A minibinder for a CARD domain-containing protein from Ignisphaera aggregans

Target sequence: MVKRKRDRLSILFDILKALSEEPQNPTKLAVLVNMPYDRLKKILDELVEKGLLQYEEQGRVRIYSLSKDGCKVYEELRRVRKVLQDYGLLD

Starting binder sequence: QEEDEDDDDRVWAIIIDIALANLPPFVRIVRAFEANSSGGGDDDDEALRRKLARAYRELQRKIDEVEEAEDED

Here is the predicted structure of the unmutated complex.
Amino acid sequence: MVKRKRDRLSILFDILKALSEEPQNPTKLAVLVNMPYDRLKKILDELVEKGLLQYEEQGRVRIYSLSKDGCKVYEELRRVRKVLQDYGLLD
Amino acid sequence: QEEDEDDDDRVWAIIIDIALANLPPFVRIVRAFEANSSGGGDDDDEALRRKLARAYRELQRKIDEVEEAEDED
């Protein structure tokens, strides 16, 4: 079986975590989560469509933040990840 | 970067849906474990740990299947 080298759940968590700390423009967010801008933009668009993120346009840039649903999802995900890490189930 | 470049918008949409659908059951398992472990470890913790590990592997397997399906042409 060909295995993915990156954990997509970890990518989602990193994005939600960064936005839980403060709203971010996509350029800075791409640096914070260590991924190419074009790839991050596609993920952000999906997260907005699912209702987990929102954005406000400030001039020529979008500032992304967690929606109310996104905040709830992040808090639940953070708890799950902590337990998984404590028992060595996350690599 | 071929492996990472095989990701597309459709894969992410499906994976986000899978994560959202599986998150509440995970939270319930974690809360049950935290309640059982309040006095220290015992054999009940292993049963809950097995449930959590099984749920995590199943979730990861679903994600892997989606990614492999998108690899094709």

The site was a mostly helical face of the target, where hydrophobic residues such as Leu9, Leu77, Val80, Val83 and Leu84 were flanked by charged ones, including Arg8, Glu46, Lys50 and Arg79. The binder laid two helices across it. All the structures and binding effects here were inferred by computation, and none was observed experimentally. Each step made substitutions in the parent, the best design up to that point, and was compared with it.

Step 1. The predicted verdict on F26Q/L52F was much weaker binding. In the parent, binder Phe26 rested on target Val80, and binder Leu52 on target Val83 and Leu84. The variant could not be placed reliably on the target, so its contacts were unknown. A polar glutamine and a bulkier ring may each have fitted this hydrophobic patch poorly.

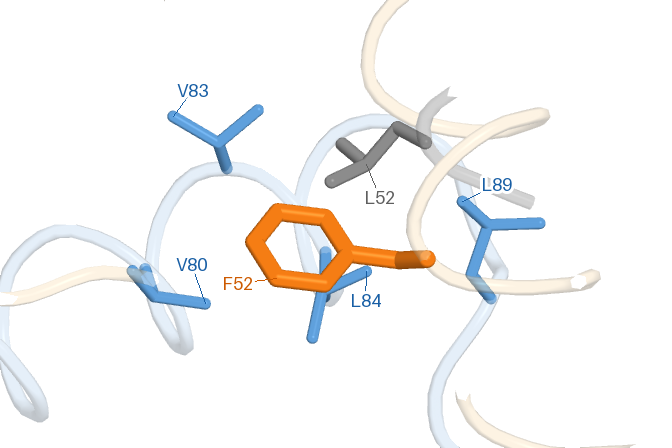
L52F laid onto the parent's pose near target Val80, Val83, Leu84 and Leu89, with the old side chain gray, the new one orange and the target's residues blue. Dashes in these pictures mark polar contacts in a single prediction; a bond that most other predictions lack is treated as absent in the text.

Step 2. What A13M/I15R/F26V did, basically, was cut predicted binding sharply. The binder's first helix had set Ala13 against target Glu46, Ile15 against Arg8 and Phe26 against Val80. No dependable pose emerged. An arginine facing Arg8 could have been repelled, and valine has less reach than phenylalanine, but the effects could not be separated.

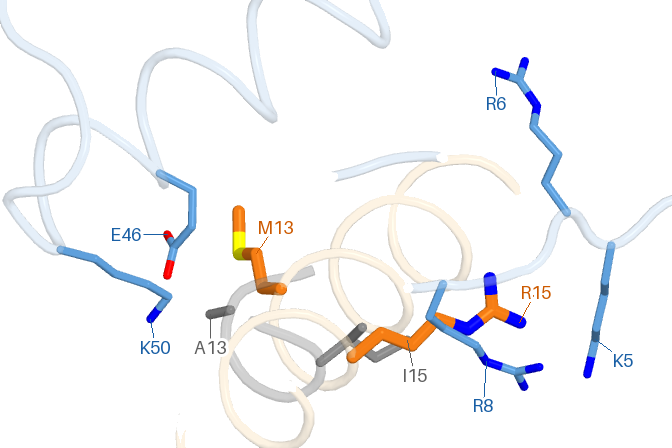
A13M and I15R, with target Arg8, Glu46 and Lys50.

Step 3. Were the binder to take on W12E/L52Y, the expected result would be a large loss of binding. Binder Trp12 had spread its ring over target Arg8, Ile11, Leu12 and Ile43, a largely nonpolar surface that a charged glutamate would cover badly. Tyrosine again put a ring in place of binder Leu52. Either might explain why the model settled on no clear arrangement.

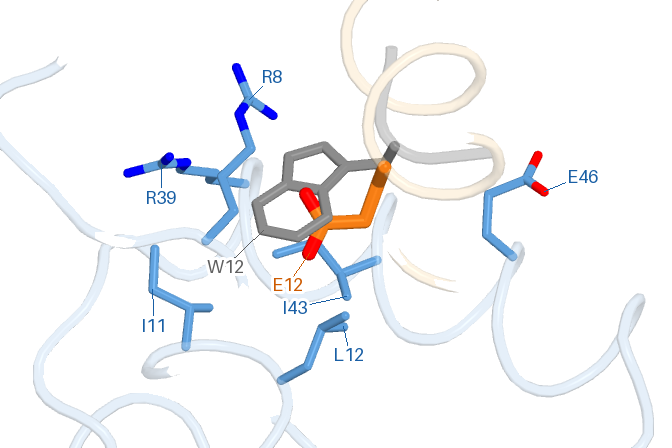
W12E laid onto the parent's pose, among target Arg8, Ile11, Leu12 and Ile43.

Step 4. For L52D/I63Y, the computed verdict was far poorer binding. Aspartate brought a charge to where binder Leu52 had met target Val83 and Leu84, and tyrosine added bulk where binder Ile63 had met target Leu9. The pose was uncertain. Burying a carboxylate is costly, which made the aspartate a plausible culprit.

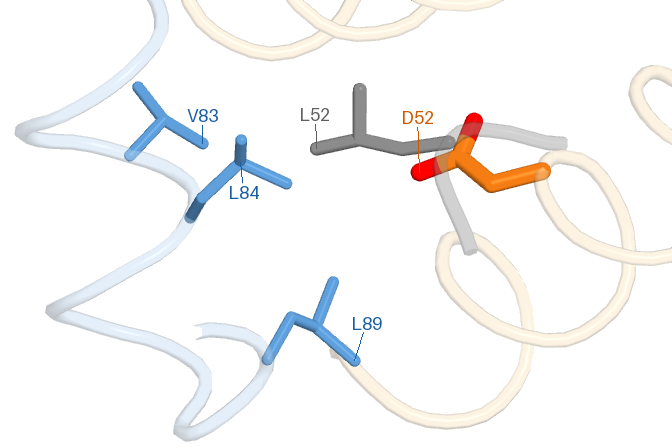
L52D laid onto the parent's pose, beside target Val83, Leu84 and Leu89.

Step 5. I16Y/V30M/E68Y reduced predicted binding greatly. Binder Ile16 had nestled among target Leu12, Glu46, Leu47 and Lys50, and binder Val30 against target Arg79, Val80 and Val83, while binder Glu68 had no lasting contact. With no trustworthy pose to inspect, I could only suspect that larger side chains crowded one or both of the packed positions.

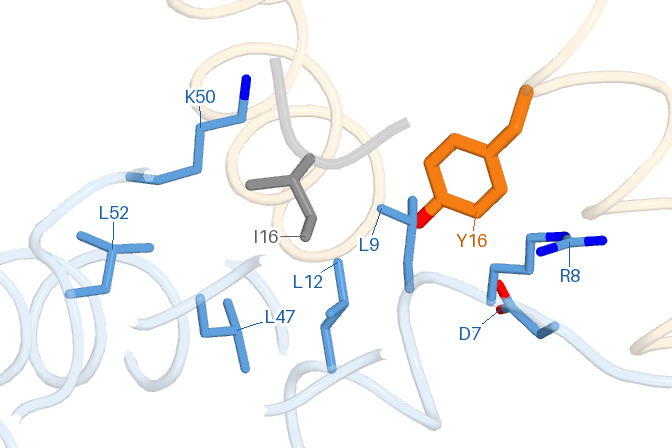
I16Y laid onto the parent's pose, near target Leu12, Leu47 and Lys50.

Step 6. With A19K/A53I, the binder would be expected to lose much of its affinity. Binder Ala19 had just grazed target Leu9, and binder Ala53 had lain against target Leu89. The variant found no convincing placement. Both alanines faced leucines, perhaps with too little room for a long, charged lysine or a branched isoleucine.

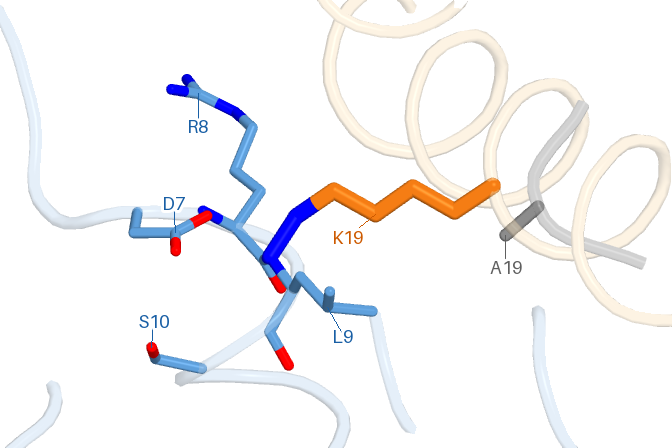
A19K, with target Asp7, Arg8, Leu9 and Ser10.

Step 7. The modelled verdict on A53M/Y56R was weaker binding. Binder Tyr56 had hydrogen-bonded to target Asp7 and packed against Leu84 and Leu90. Arginine can pair with an aspartate, but it probably replaced the ring poorly among those leucines. Methionine also enlarged binder Ala53, beside target Leu89, and the pose was too doubtful to apportion blame.

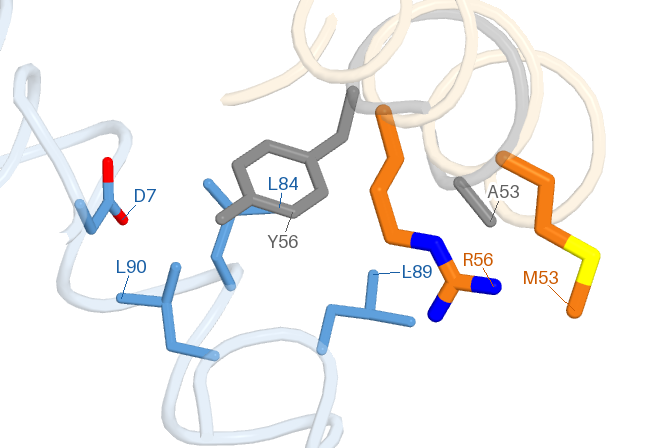
Y56R and A53M laid onto the parent's pose, near target Asp7, Leu84, Leu89 and Leu90.

Step 8. What L23K/R49Q/I63N did was lower predicted binding steeply. Binder Leu23 had lain on target Val73, Glu76 and Leu77, binder Arg49 on target Tyr87, and binder Ile63 on target Leu9. No reliable complex was modelled. Making the leucine and isoleucine polar probably removed useful hydrophobic packing, even with Glu76 nearby as a possible partner for lysine.

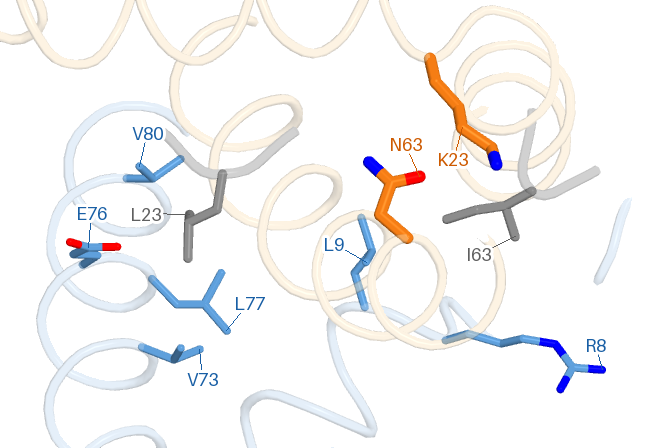
L23K and I63N laid onto the parent's pose, with target Leu9, Val73, Glu76 and Leu77.

Step 9. Had the binder adopted L23Q/Q60N/E67S, the predicted result would have been a heavy loss of binding. Binder Leu23 again turned polar, this time without a charge. Binder Gln60, which had only brushed target Asp7, was shortened, and binder Glu67 gave up its salt bridge to target Arg8. The pose was unresolved, but the parallel with step 8 suggested that position 23 needed a hydrophobic side chain.

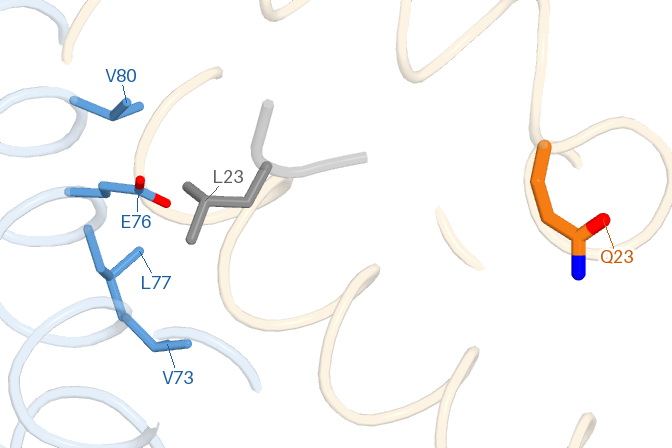
L23Q laid onto the parent's pose, beside target Val73, Glu76, Leu77 and Val80.

Step 10. The verdict on E3W/D4Q/E68D was that predicted binding held about steady. None of these binder positions had been in regular contact with the target. The new Trp3 reached target Arg39, and binder Asp7 gained a backbone hydrogen bond with target Lys42, while binder Asp9 and Val11 slipped off target Lys42 and Arg8. These peripheral changes apparently balanced out or mattered little, and the parent was kept.

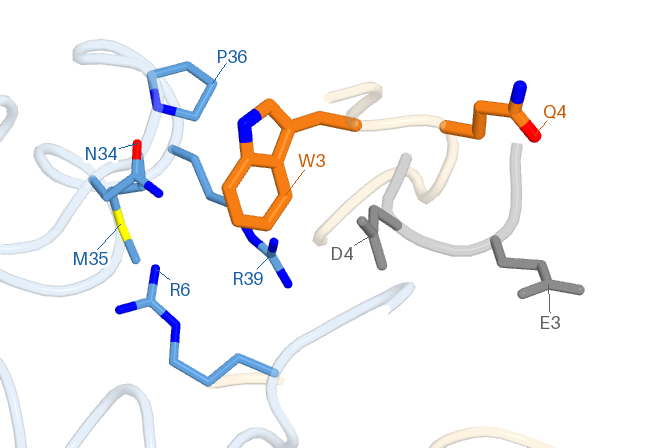
E3W and D4Q near target Pro36 and Arg39, with the parent laid onto the new pose.

Step 11. E3M/D9N/V11G basically left computed binding as it was. Binder Met3 stayed clear of the target, and binder Asn9 leaned on target Lys42 as the aspartate had. Glycine removed binder Val11's contact with target Arg8, so neither that contact nor the charge at position 9 seemed essential. The parent again stayed.

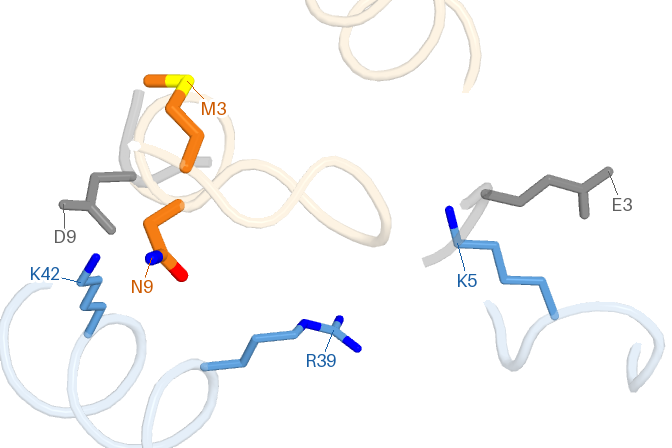
D9N and E3M, with target Lys5, Arg39 and Lys42.

Step 12. Were the binder to carry I15D/A53M, binding would be expected to fall a long way, and no firm pose was found. Aspartate might have seemed a natural partner for target Arg8, but binder Ile15 had packed against that residue, and an arginine offers a nonpolar stalk as well as a charge. A53M, facing target Leu89 as in step 7, could also have contributed.

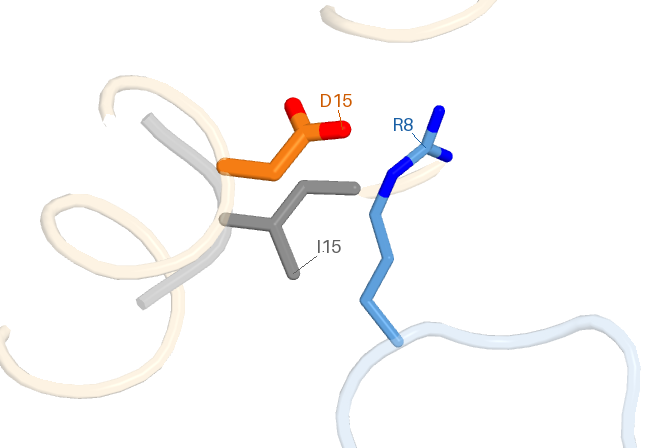
I15D beside target Arg8.

Step 13. For D7K/V30A/E67K, the predicted verdict was improved binding, and this variant became the parent. Binder Lys7 made no stable contact, Ala30 touched target Arg79, Val80 and Val83 more lightly than valine had, and Lys67 gave up the salt bridge to target Arg8. Binder Val11 also left target Arg8, and binder Phe33 left target Tyr87. The gains came at binder Tyr56, which now packed on target Leu9 and Val80 and hydrogen-bonded to Arg81. Perhaps the smaller residue at position 30 let the helices reseat, though no substitution was tested alone.

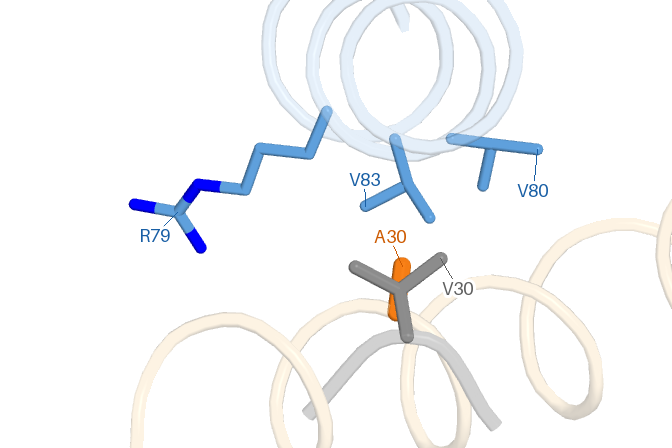
V30A, facing target Arg79, Val80 and Val83.

Step 14. What I15E/F33W did was weaken predicted binding severely, leaving no credible pose. Binder Ile15 had still rested on target Arg8, and binder Phe33 on target Val83. Tryptophan may have been too large there. Still, arginine, aspartate and now glutamate at position 15 had all accompanied large losses, hinting that neither charge could replace the packing.

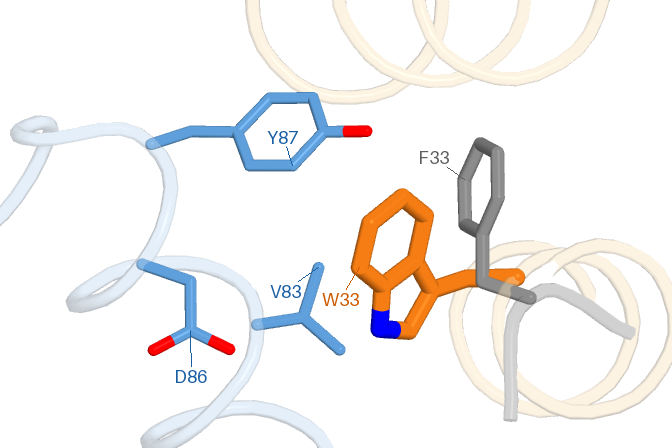
F33W, near target Val83, Asp86 and Tyr87.

Step 15. If the binder took on L23K/E34D/Y56I, the modelled result would be far weaker binding. Binder Tyr56 had contacted target Leu9, Val80, Arg81, Leu84 and Leu90, a spread that isoleucine was unlikely to cover. Binder Leu23, on target Leu77, again became charged, and binder Glu34, on target Arg79, was shortened. The variant's placement was too uncertain to distinguish these explanations.

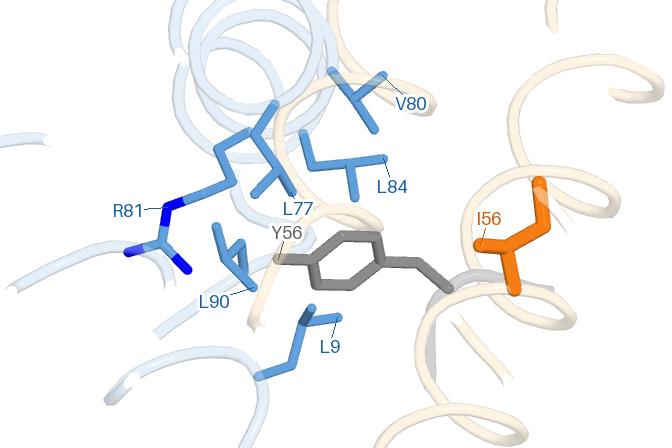
Y56I laid onto the parent's pose, among target Leu9, Val80, Arg81, Leu84 and Leu90.

Step 16. The computed verdict on A13S/Y56W was stronger binding, and both substitutions were carried forward. Binder Ser13 kept alanine's packing on target Glu46 and added hydrogen bonds to Glu46 and Lys50. Binder Trp56 lost tyrosine's contacts with target Arg81 and Leu90, but kept Leu9, Val80 and Leu84 and reached Leu77. A small hydroxyl seemed to suit the charged rim, and a broad ring the hydrophobic center, though their shares of the gain were unknown.

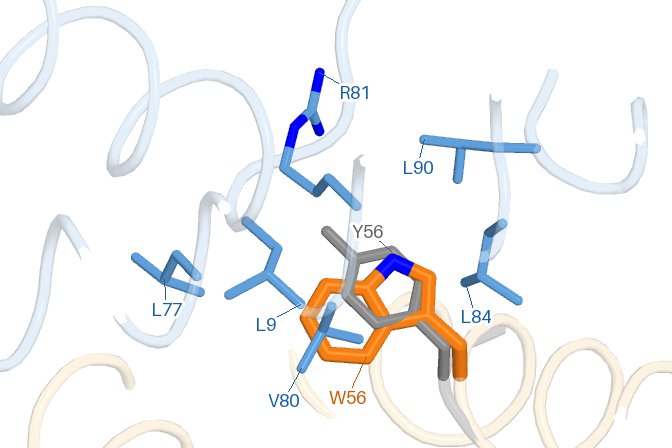
Y56W, among target Leu9, Leu77, Val80 and Leu84.

Step 17. D6K/L59Q/K67F cut predicted binding drastically, and the pose became unreliable. Binder Asp6 had barely reached target Lys42, and binder Lys67 had no persistent partner, whereas binder Leu59 had packed on target Leu9. A polar glutamine against that leucine was my main suspect, although a lysine near target Lys42 could also have been unfavorable.

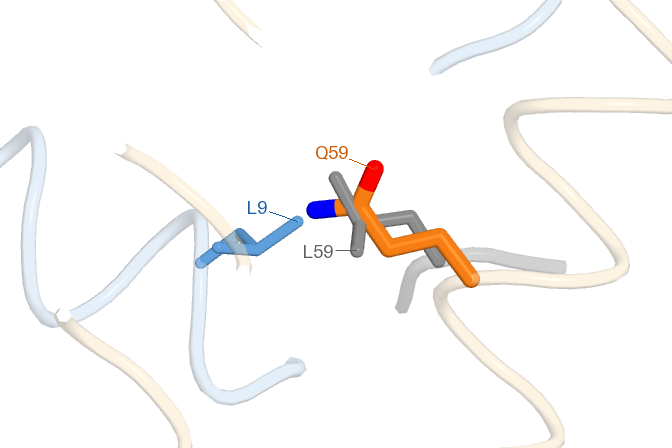
L59Q beside target Leu9.

Step 18. Were the binder to take on D9A/L20V/F33L, the predicted result would be better binding, so this variant became the parent. Binder Ala9 skimmed target Lys42 and Glu46, Val20 sat more loosely on target Val73 than leucine had, and Leu33 kept the contact with target Val83. Binder Glu34 gained packing on Val83 too, while hydrogen bonds from binder Arg49 to target Tyr87 and from binder Arg57 to the backbone of target Leu89 disappeared. The contacts did not clearly explain the gain.

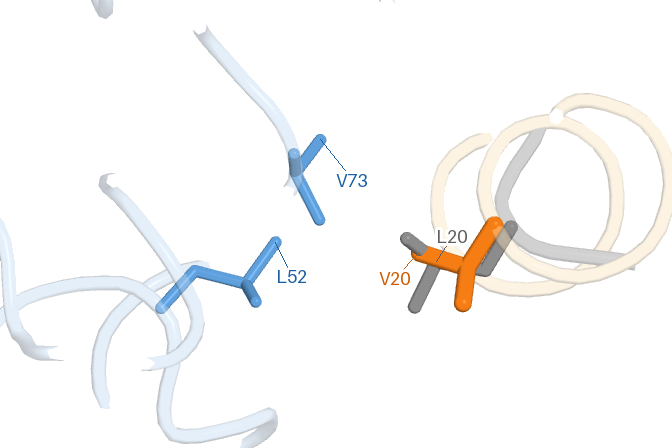
L20V, near target Leu52 and Val73.

Step 19. The predicted verdict on E34V/A53V/Q60H was much poorer binding. Binder Glu34 had packed on target Arg79 and Val83 and formed a salt bridge with Arg79, whereas valine only grazed Val83 and Tyr87. Binder Val53 still met target Leu89, and binder His60 kept the hydrogen bond to target Asp7 and the packing on Leu9, though it no longer packed on Asp7. Farther off, binder Trp12 lost its packing on target Glu46, and binder Ser13 its hydrogen bond to it. The missing salt bridge, or a shift caused by extra bulk at position 53, could have been responsible.

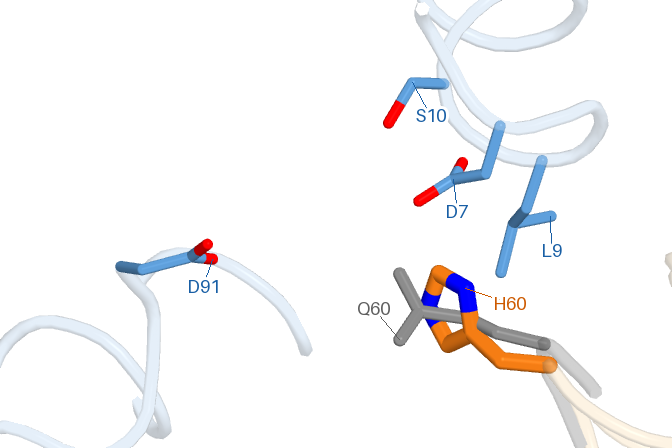
Q60H, with target Asp7, Leu9, Ser10 and Asp91.

The best design came from step 18 and carried D7K/D9A/A13S/L20V/V30A/F33L/Y56W/E67K. It had a confidently modelled interface and was predicted to bind far better than the starting design.

Final binder sequence: QEEDEDKDARVWSIIIDIAVANLPPFVRIARALEANSSGGGDDDDEALRRKLARAWRELQRKIDEVKEAEDED

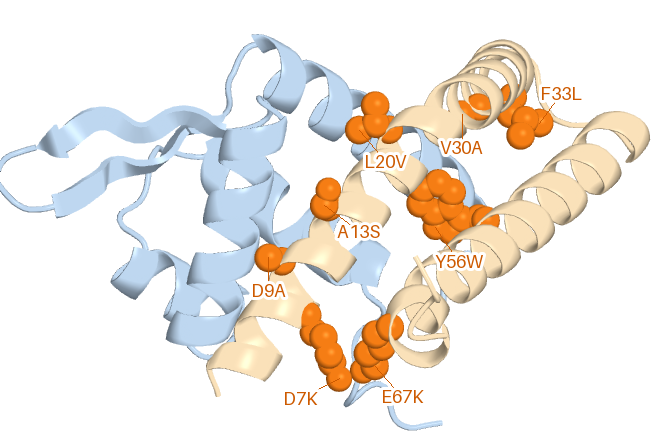
The final complex, with the target pale blue, the binder pale orange and the side chains that differ from the start shown as orange spheres.

So what did this target want? Since substitutions always came in groups, the lessons were inferences. The predictions favored a hydrophobic core, with a large aromatic at binder position 56 against target Leu9, Leu77, Val80 and Leu84. Around it, they favored keeping binder Leu23 on target Leu77, Phe26 on Val80, Leu52 on Leu84, and Leu59 and Ile63 on Leu9. Binder Trp12, Ile15 and Ile16 supplied further packing, from target Arg8 across to Leu47.

At the rim, the favored design placed polar binder residues beside matching target partners: Ser13 by Glu46 and Lys50, Asp17 by Lys50, Glu34 by Arg79, and Gln60 by Asp7. The binder's acidic N-terminal stretch appeared tolerant of change, and the salt bridge from position 67 to target Arg8 appeared dispensable.

The predictions argued against charged or polar replacements in the core, including at binder position 15 despite the neighboring target arginine. They also argued against extra bulk at close-fitting binder positions, favoring alanine at 30 and 53, isoleucine at 16, and leucine over an aromatic ring at 52.